The target is the Rho-binding antiterminator from a Saprospiraceae bacterium.

Target sequence: MPDRTPYRPISCSFYDELELAALQQRLCLVHFRDEEGGELRVQSRIRQLLTRDGEEFLQLDTGEWVRLDRLIAIDDKRLEHYC

Starting minibinder: MSLAEILRKEAEGMSIEAAHLFVLLVVHEFKRENGGREYTEEEKEFLRVADEIKRRYREWLLKQ

Structure prediction before any mutation:
Amino acid sequence: MPDRTPYRPISCSFYDELELAALQQRLCLVHFRDEEGGELRVQSRIRQLLTRDGEEFLQLDTGEWVRLDRLIAIDDKRLEHYC
Amino acid sequence: MSLAEILRKEAEGMSIEAAHLFVLLVVHEFKRENGGREYTEEEKEFLRVADEIKRRYREWLLKQ
Repeated sequence: MPDRTPYRPISCSFYDELELAALQQRLCLVHFRDEEGGELRVQSRIRQLLTRDGEEFLQLDTGEWVRLDRLIAIDDKRLEHYC
Repeated sequence: MSLAEILRKEAEGMSIEAAHLFVLLVVHEFKRENGGREYTEEEKEFLRVADEIKRRYREWLLKQ
């Protein structure tokens, strides 16, 4: 079943932080919610960013995709602090 | 020529993706060197133009 929660684009400045981290191939602590609402913390590089059908995703080293509005933080940078 | 004018001129010669990447790196370096102080009006305008370019790219992506 596709994710039925409407996507809400994250702040431009947080998106820029993600893009910079991916470009630098920086190993990050990626903190996010899964589809069941559980919180996960994964040490990973951001392999790539993808925009598809009006939604934005990052890819972890494992190949897993995380929709950007499920992010809580990258390292010490919290999504809620970006406006 | 002002910093903002230079930024616009350089970006005009690039694809939208290249312009976005260029601006991302230049702003990152600027903030690394000059963060934590009050920016001049010229610097504020430079940052506004950079934000416009970055926003334009992301909006373009979301429409694809």

All structures and outcomes here come from computation, not from experiment.

## Mutant 1

Problem: With His20→Lys + Lys54→Ala, is the binder predicted to become less sticky?

Solution: No, about equally sticky, so the starting design remains the reference. Lys20, on helix 2, replaces a hydrogen bond to target Glu19 with salt bridges to Asp16 and Glu19. Ala54, on helix 3, loses a bridge to target Asp16, perhaps cancelling the gain.

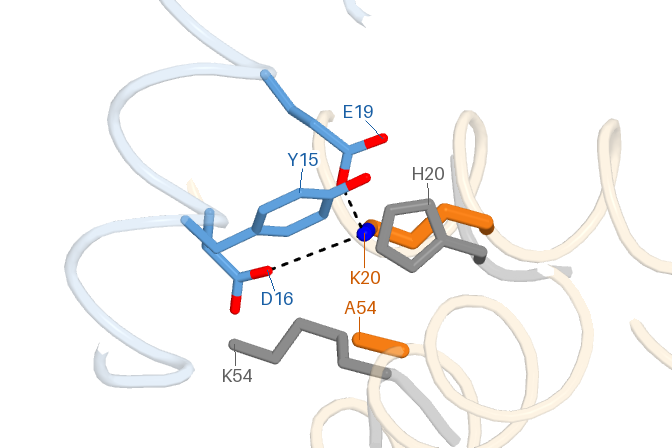
His20→Lys + Lys54→Ala, with old side chains gray, new ones orange, and target Asp16 and Glu19 blue. These views use one predicted model apiece and draw its polar contacts as dashes; the discussion ignores those that don't recur across predictions.

## Mutant 2

Problem: Is Leu24→Val + His28→Leu + Arg58→Trp a poorer predicted binder than the reference?

Solution: Yes, far poorer, with no reliable pose. In the reference, Leu24 and His28 rest against a target helix, while Arg58 hydrogen-bonds to the backbone of target Ile10 and pairs with Glu56. Tryptophan cannot form that salt bridge.

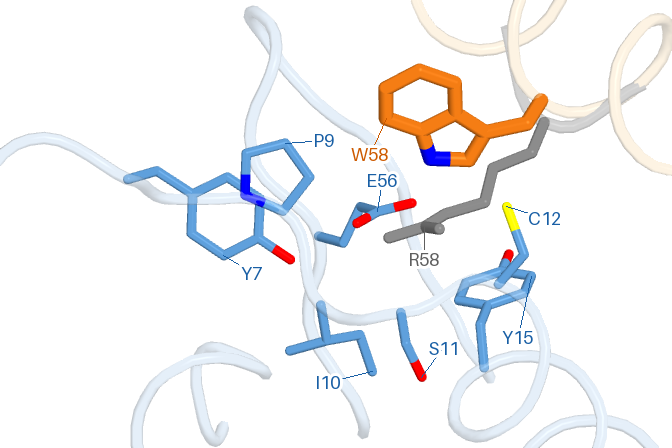
Arg58→Trp overlaid on the reference pose, near target Ile10 and Glu56.

## Mutant 3

Problem: Identify the impact of His20→Asn + Leu25→Val + Arg58→Leu on predicted binding strength.

Solution: It falls sharply, leaving no dependable complex. Valine shortens the side chain touching target Leu23, and Leu58 lacks arginine's polar tip; either could contribute.

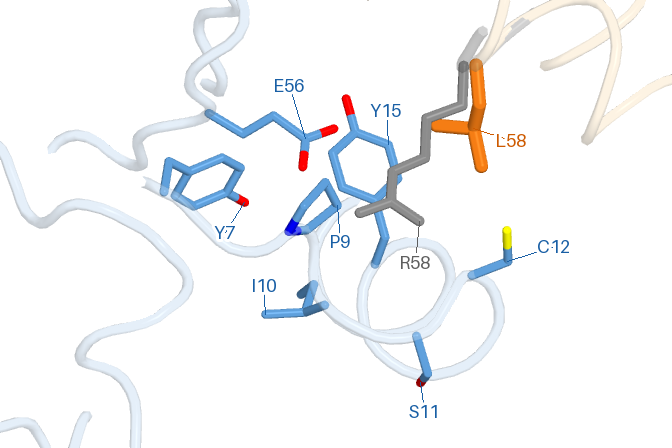
Arg58→Leu overlaid on the reference pose, near target Tyr15 and Glu56.

## Mutant 4

Problem: Is His20→Asn + Leu24→Ile expected to make the binder less sticky?

Solution: No, much stickier, and this becomes the reference. Asn20 keeps the hydrogen bond to target Glu19 with less bulk, while Ile24 touches Glu19 but leaves Asp16. These contacts do not explain so large a gain, especially as binder Asp51 now approaches the like-charged target Asp16.

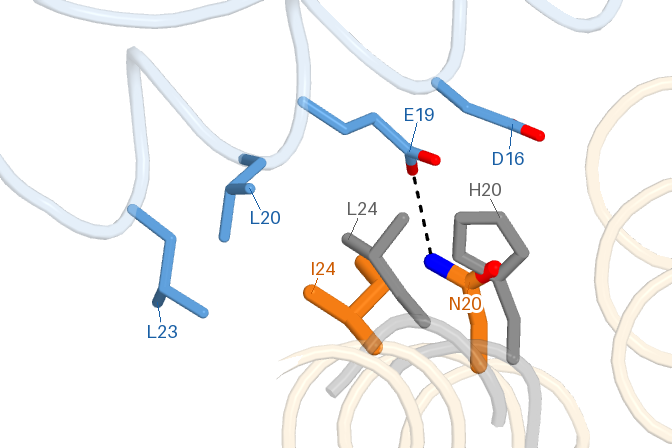
His20→Asn + Leu24→Ile beside target Asp16 and Glu19.

## Mutant 5

Problem: Does Arg58→Tyr + Leu61→Phe + Leu62→Tyr give a poorer modelled binder?

Solution: Yes, much poorer, and its placement is uncertain. The helix 3 leucines lie against target Thr51, with Leu62 also reaching Gly54 and Glu56. Aromatic rings may crowd this patch, and Arg58's charge is gone too.

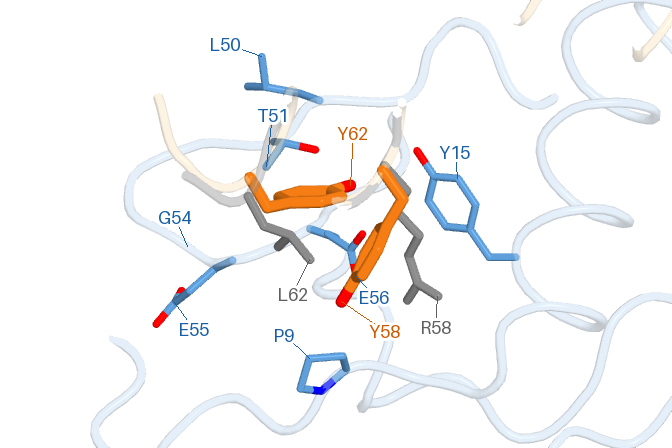
Arg58→Tyr + Leu62→Tyr overlaid on the reference pose, near target Tyr15 and Thr51.

## Mutant 6

Problem: How does Val23→Ala + Arg55→Met + Leu62→Arg affect computed binding strength?

Solution: It drops steeply, with no trustworthy pose. Binder Val23 has no stable target contact, but Arg55 touches target Cys12 and pairs with Asp16. Losing that charge is a plausible cause, though it is not tested alone.

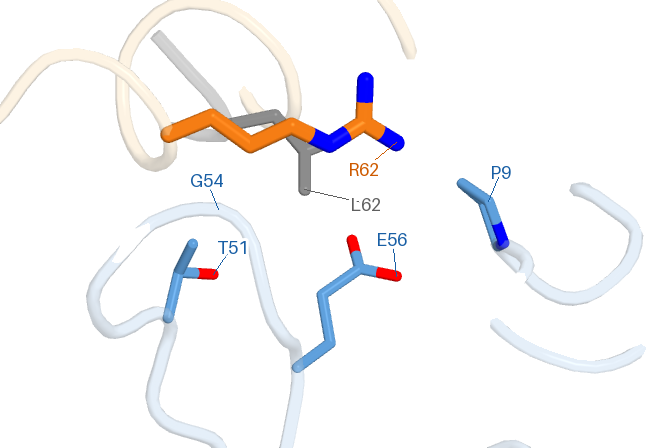
Leu62→Arg beside target Thr51, Gly54 and Glu56.

## Mutant 7

Problem: With Arg58→Phe + Leu61→Ser, does predicted stickiness decline?

Solution: Yes, greatly, and no clear binding mode emerges. Phenylalanine cannot reproduce arginine's polar bonds to target Ile10 and Glu56, and serine offers little surface to cover target Thr51.

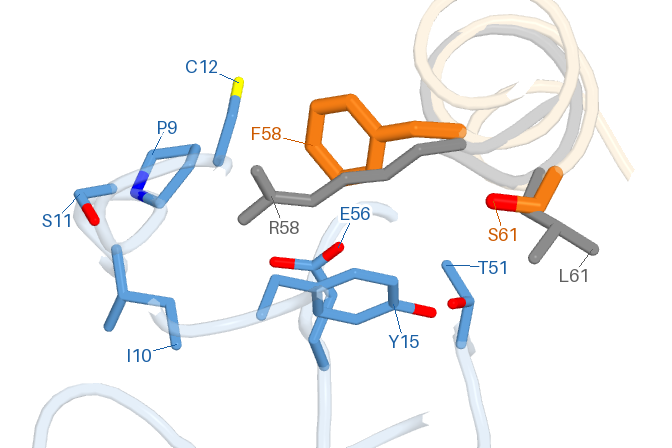
Arg58→Phe + Leu61→Ser overlaid on the reference pose, near target Ile10, Thr51 and Glu56.

## Mutant 8

Problem: Is Leu21→Thr + Asp51→Lys a poorer predicted binder than the reference?

Solution: No, a better one, and it becomes the reference. Thr21 still touches target Leu23. Lys51 turns repulsion from target Asp16 into a salt bridge and hydrogen-bonds to Ser13, which probably helps. Binder Lys54 also gains a bridge to target Glu19, and Ile24 reaches target Leu20 and Leu23.

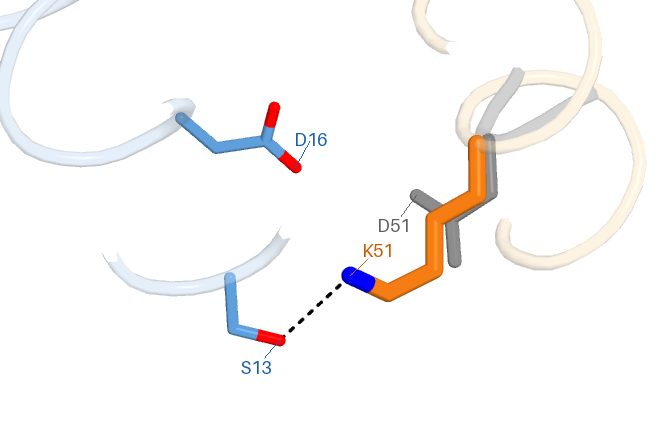
Asp51→Lys beside target Ser13 and Asp16.

## Mutant 9

Problem: Identify the effect of Leu61→Lys + Leu62→Lys on modelled binding strength.

Solution: It decreases greatly, leaving the pose unresolved. Flexible, charged lysines may cover the surface around target Thr51 less well than the leucines do.

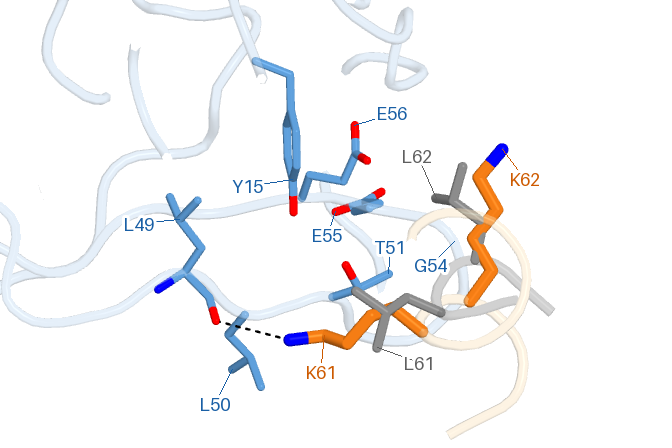
Leu61→Lys + Leu62→Lys near target Thr51 and Glu56.

## Mutant 10

Problem: Is His28→Leu + Lys54→Arg + Arg58→Lys predicted to be less sticky?

Solution: Yes, far less, without a credible pose. Leucine cannot keep His28's hydrogen bond to target Gln24. The other mutations preserve charge opposite target Asp16, Glu19 and Glu56, suggesting that charge alone is not enough.

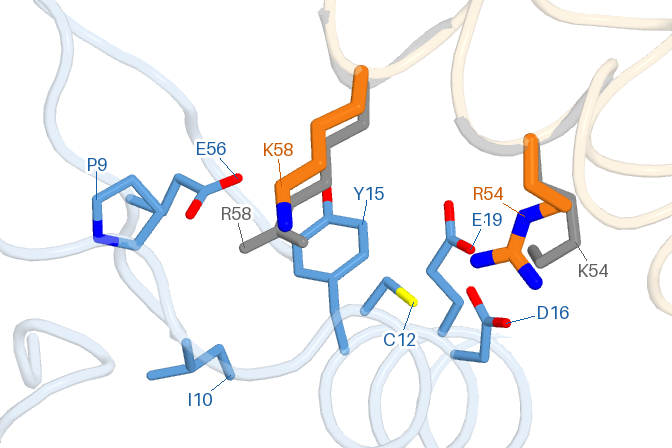
Lys54→Arg + Arg58→Lys overlaid on the reference pose, near target Asp16, Glu19 and Glu56.

## Mutant 11

Problem: Is Asn20→Phe + Lys54→Ile + Tyr57→Phe expected to bind more poorly?

Solution: Yes, far more poorly, with no settled placement. Binder Tyr57 only grazes target Glu19, but Asn20 and Lys54 make polar bonds to it. Hydrophobic replacements probably leave that acid without partners.

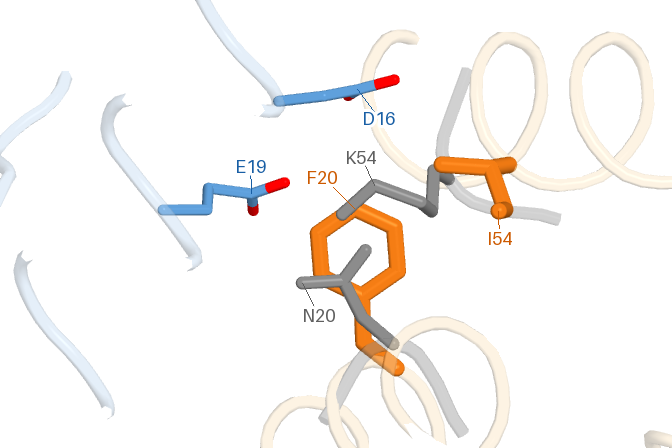
Asn20→Phe + Lys54→Ile overlaid on the reference pose, near target Asp16 and Glu19.

## Mutant 12

Problem: What does Lys54→His + Leu61→Phe do to predicted binding strength?

Solution: It falls a long way, and the pose is uncertain. Mostly neutral histidine is unlikely to sustain lysine's bridges to target Asp16 and Glu19, and phenylalanine may fit poorly against target Thr51.

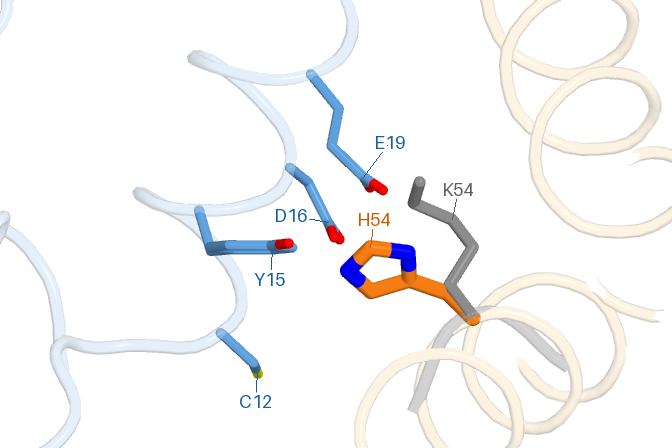
Lys54→His overlaid on the reference pose, near target Asp16 and Glu19.

## Mutant 13

Problem: With Ile16→Leu + Ile24→Leu + Leu62→Arg, is the modelled binder less sticky?

Solution: No, stickier, and it becomes the reference. Binder Leu16 makes no lasting contact, and the restored Leu24 trades target Leu23 for Asp16. Arg62 keeps leucine's packing and adds a hydrogen bond to the backbone of target Gly54. This may help offset the contacts that Thr21 and His28 lose with target Leu23 and Gln24. Arg62 also appears in mutant 6, so that loss probably reflects the accompanying mutations or the earlier background.

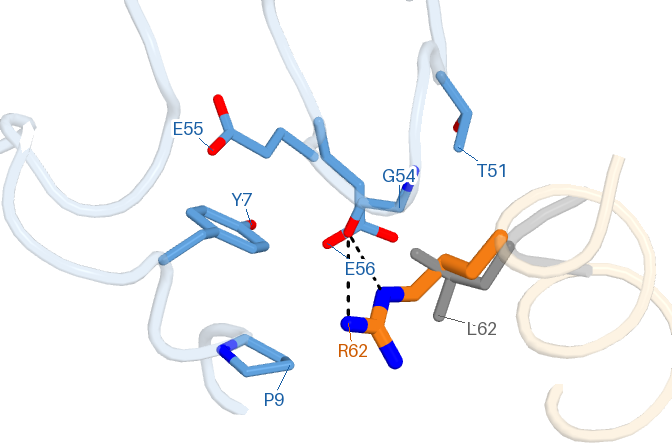
Leu62→Arg beside target Thr51, Gly54 and Glu56.

## Mutant 14

Problem: Is Leu24→Val + Leu25→Lys + Tyr57→Phe a poorer predicted binder?

Solution: Yes, much poorer, lacking a reliable pose. Val24 may be too short to reach target Leu20, while Lys25 puts a charge where leucine meets the hydrophobic target Leu23.

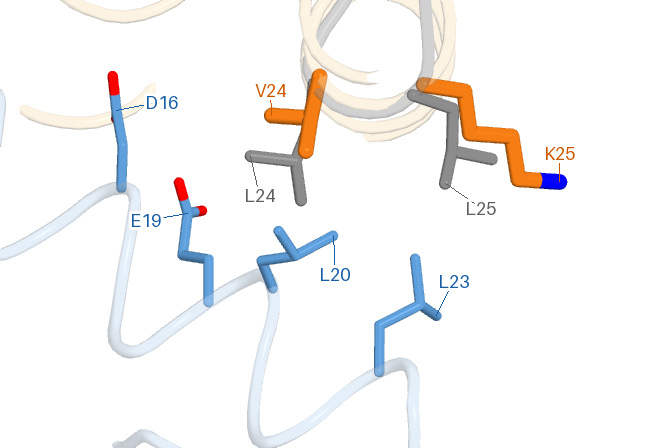
Leu24→Val + Leu25→Lys overlaid on the reference pose, near target Leu20 and Leu23.

## Mutant 15

Problem: Identify the impact of Lys54→Glu + Leu61→Tyr on computed binding strength.

Solution: It decreases sharply, with no convincing complex. Glu54 would face target Asp16 and Glu19, likely replacing attraction with repulsion, and Tyr61 adds bulk at target Thr51.

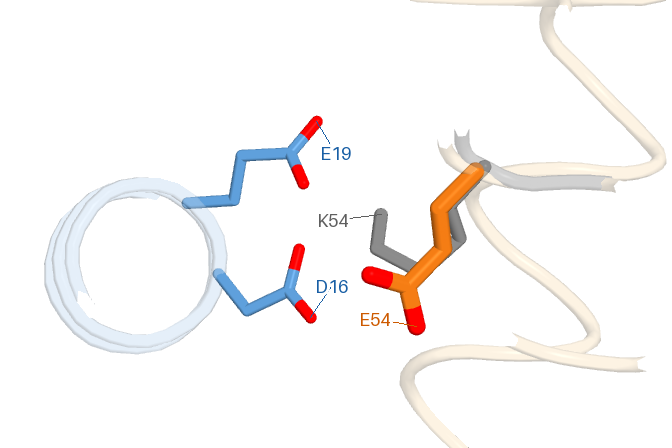
Lys54→Glu overlaid on the reference pose, near target Asp16 and Glu19.

## Mutant 16

Problem: Is Lys54→His + Arg58→Trp + Arg62→Tyr expected to reduce stickiness?

Solution: Yes, greatly. The binder adopts a different pose, with the new side chains gathered around target Arg41. Losing the salt bridges to target Asp16, Glu19 and Glu56 probably releases it from the original site.

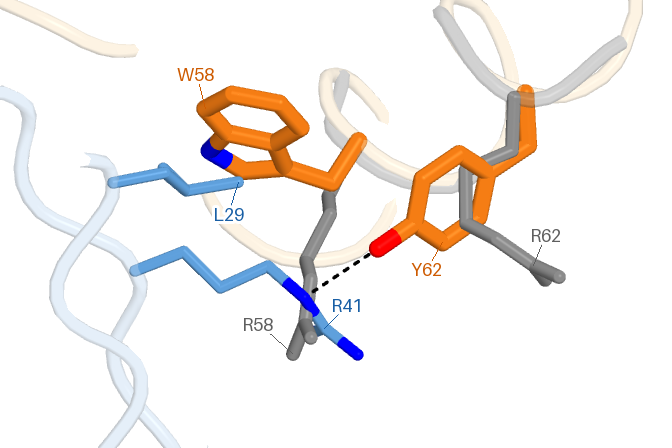
Arg58→Trp + Arg62→Tyr near target Leu29 and Arg41, with the old binder overlaid on the new pose.

## Mutant 17

Problem: Is Lys51→Asn + Arg58→Tyr a poorer modelled binder than the reference?

Solution: Yes, far poorer. Asn51 loses the contact with target Cys12 that Lys51 makes in this reference. Tyr58 lies against target Cys12 and Tyr15 but bonds to neither Ile10 nor Glu56. The pose shifts and binder Arg62 loses its hydrogen bond, suggesting that packing cannot replace Arg58's polar anchoring.

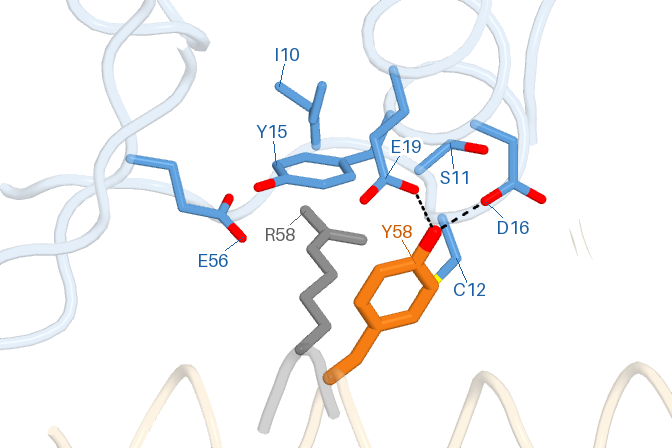
Arg58→Tyr near target Cys12, Tyr15 and Glu56.

## What the target wants

The best design is mutant 13, predicted to bind far better than the start. It carries Ile16→Leu + His20→Asn + Leu21→Thr + Asp51→Lys + Leu62→Arg.

Final sequence: MSLAEILRKEAEGMSLEAANTFVLLVVHEFKRENGGREYTEEEKEFLRVAKEIKRRYREWLRKQ

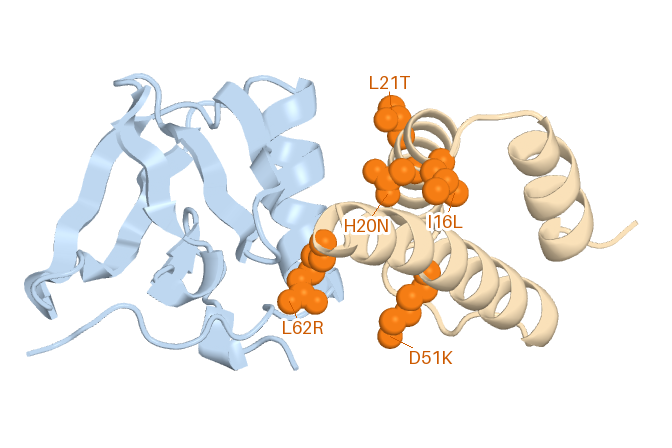
The final complex, with the target pale blue, the binder pale orange and the changed side chains as orange spheres.

The predictions favor polar and positive partners around target Asp16 and Glu19: asparagine at binder position 20 and lysines at 51 and 54. They also favor leucine or isoleucine at 24, with Leu25 and His28, against the target helix bearing Leu20 and Leu23. On helix 3, they favor Arg58 linking target Ile10 and Glu56, Leu61 covering target Thr51, and Arg62 reaching the backbone of target Gly54.

Every mutant lacking Arg58 or Leu61 fares far worse, although none changes either alone. With the same caution, the predictions argue against acids at binder positions 51 and 54, valine at 24 or 25, lysine at 25, and aromatic replacements at 58, 61 and 62.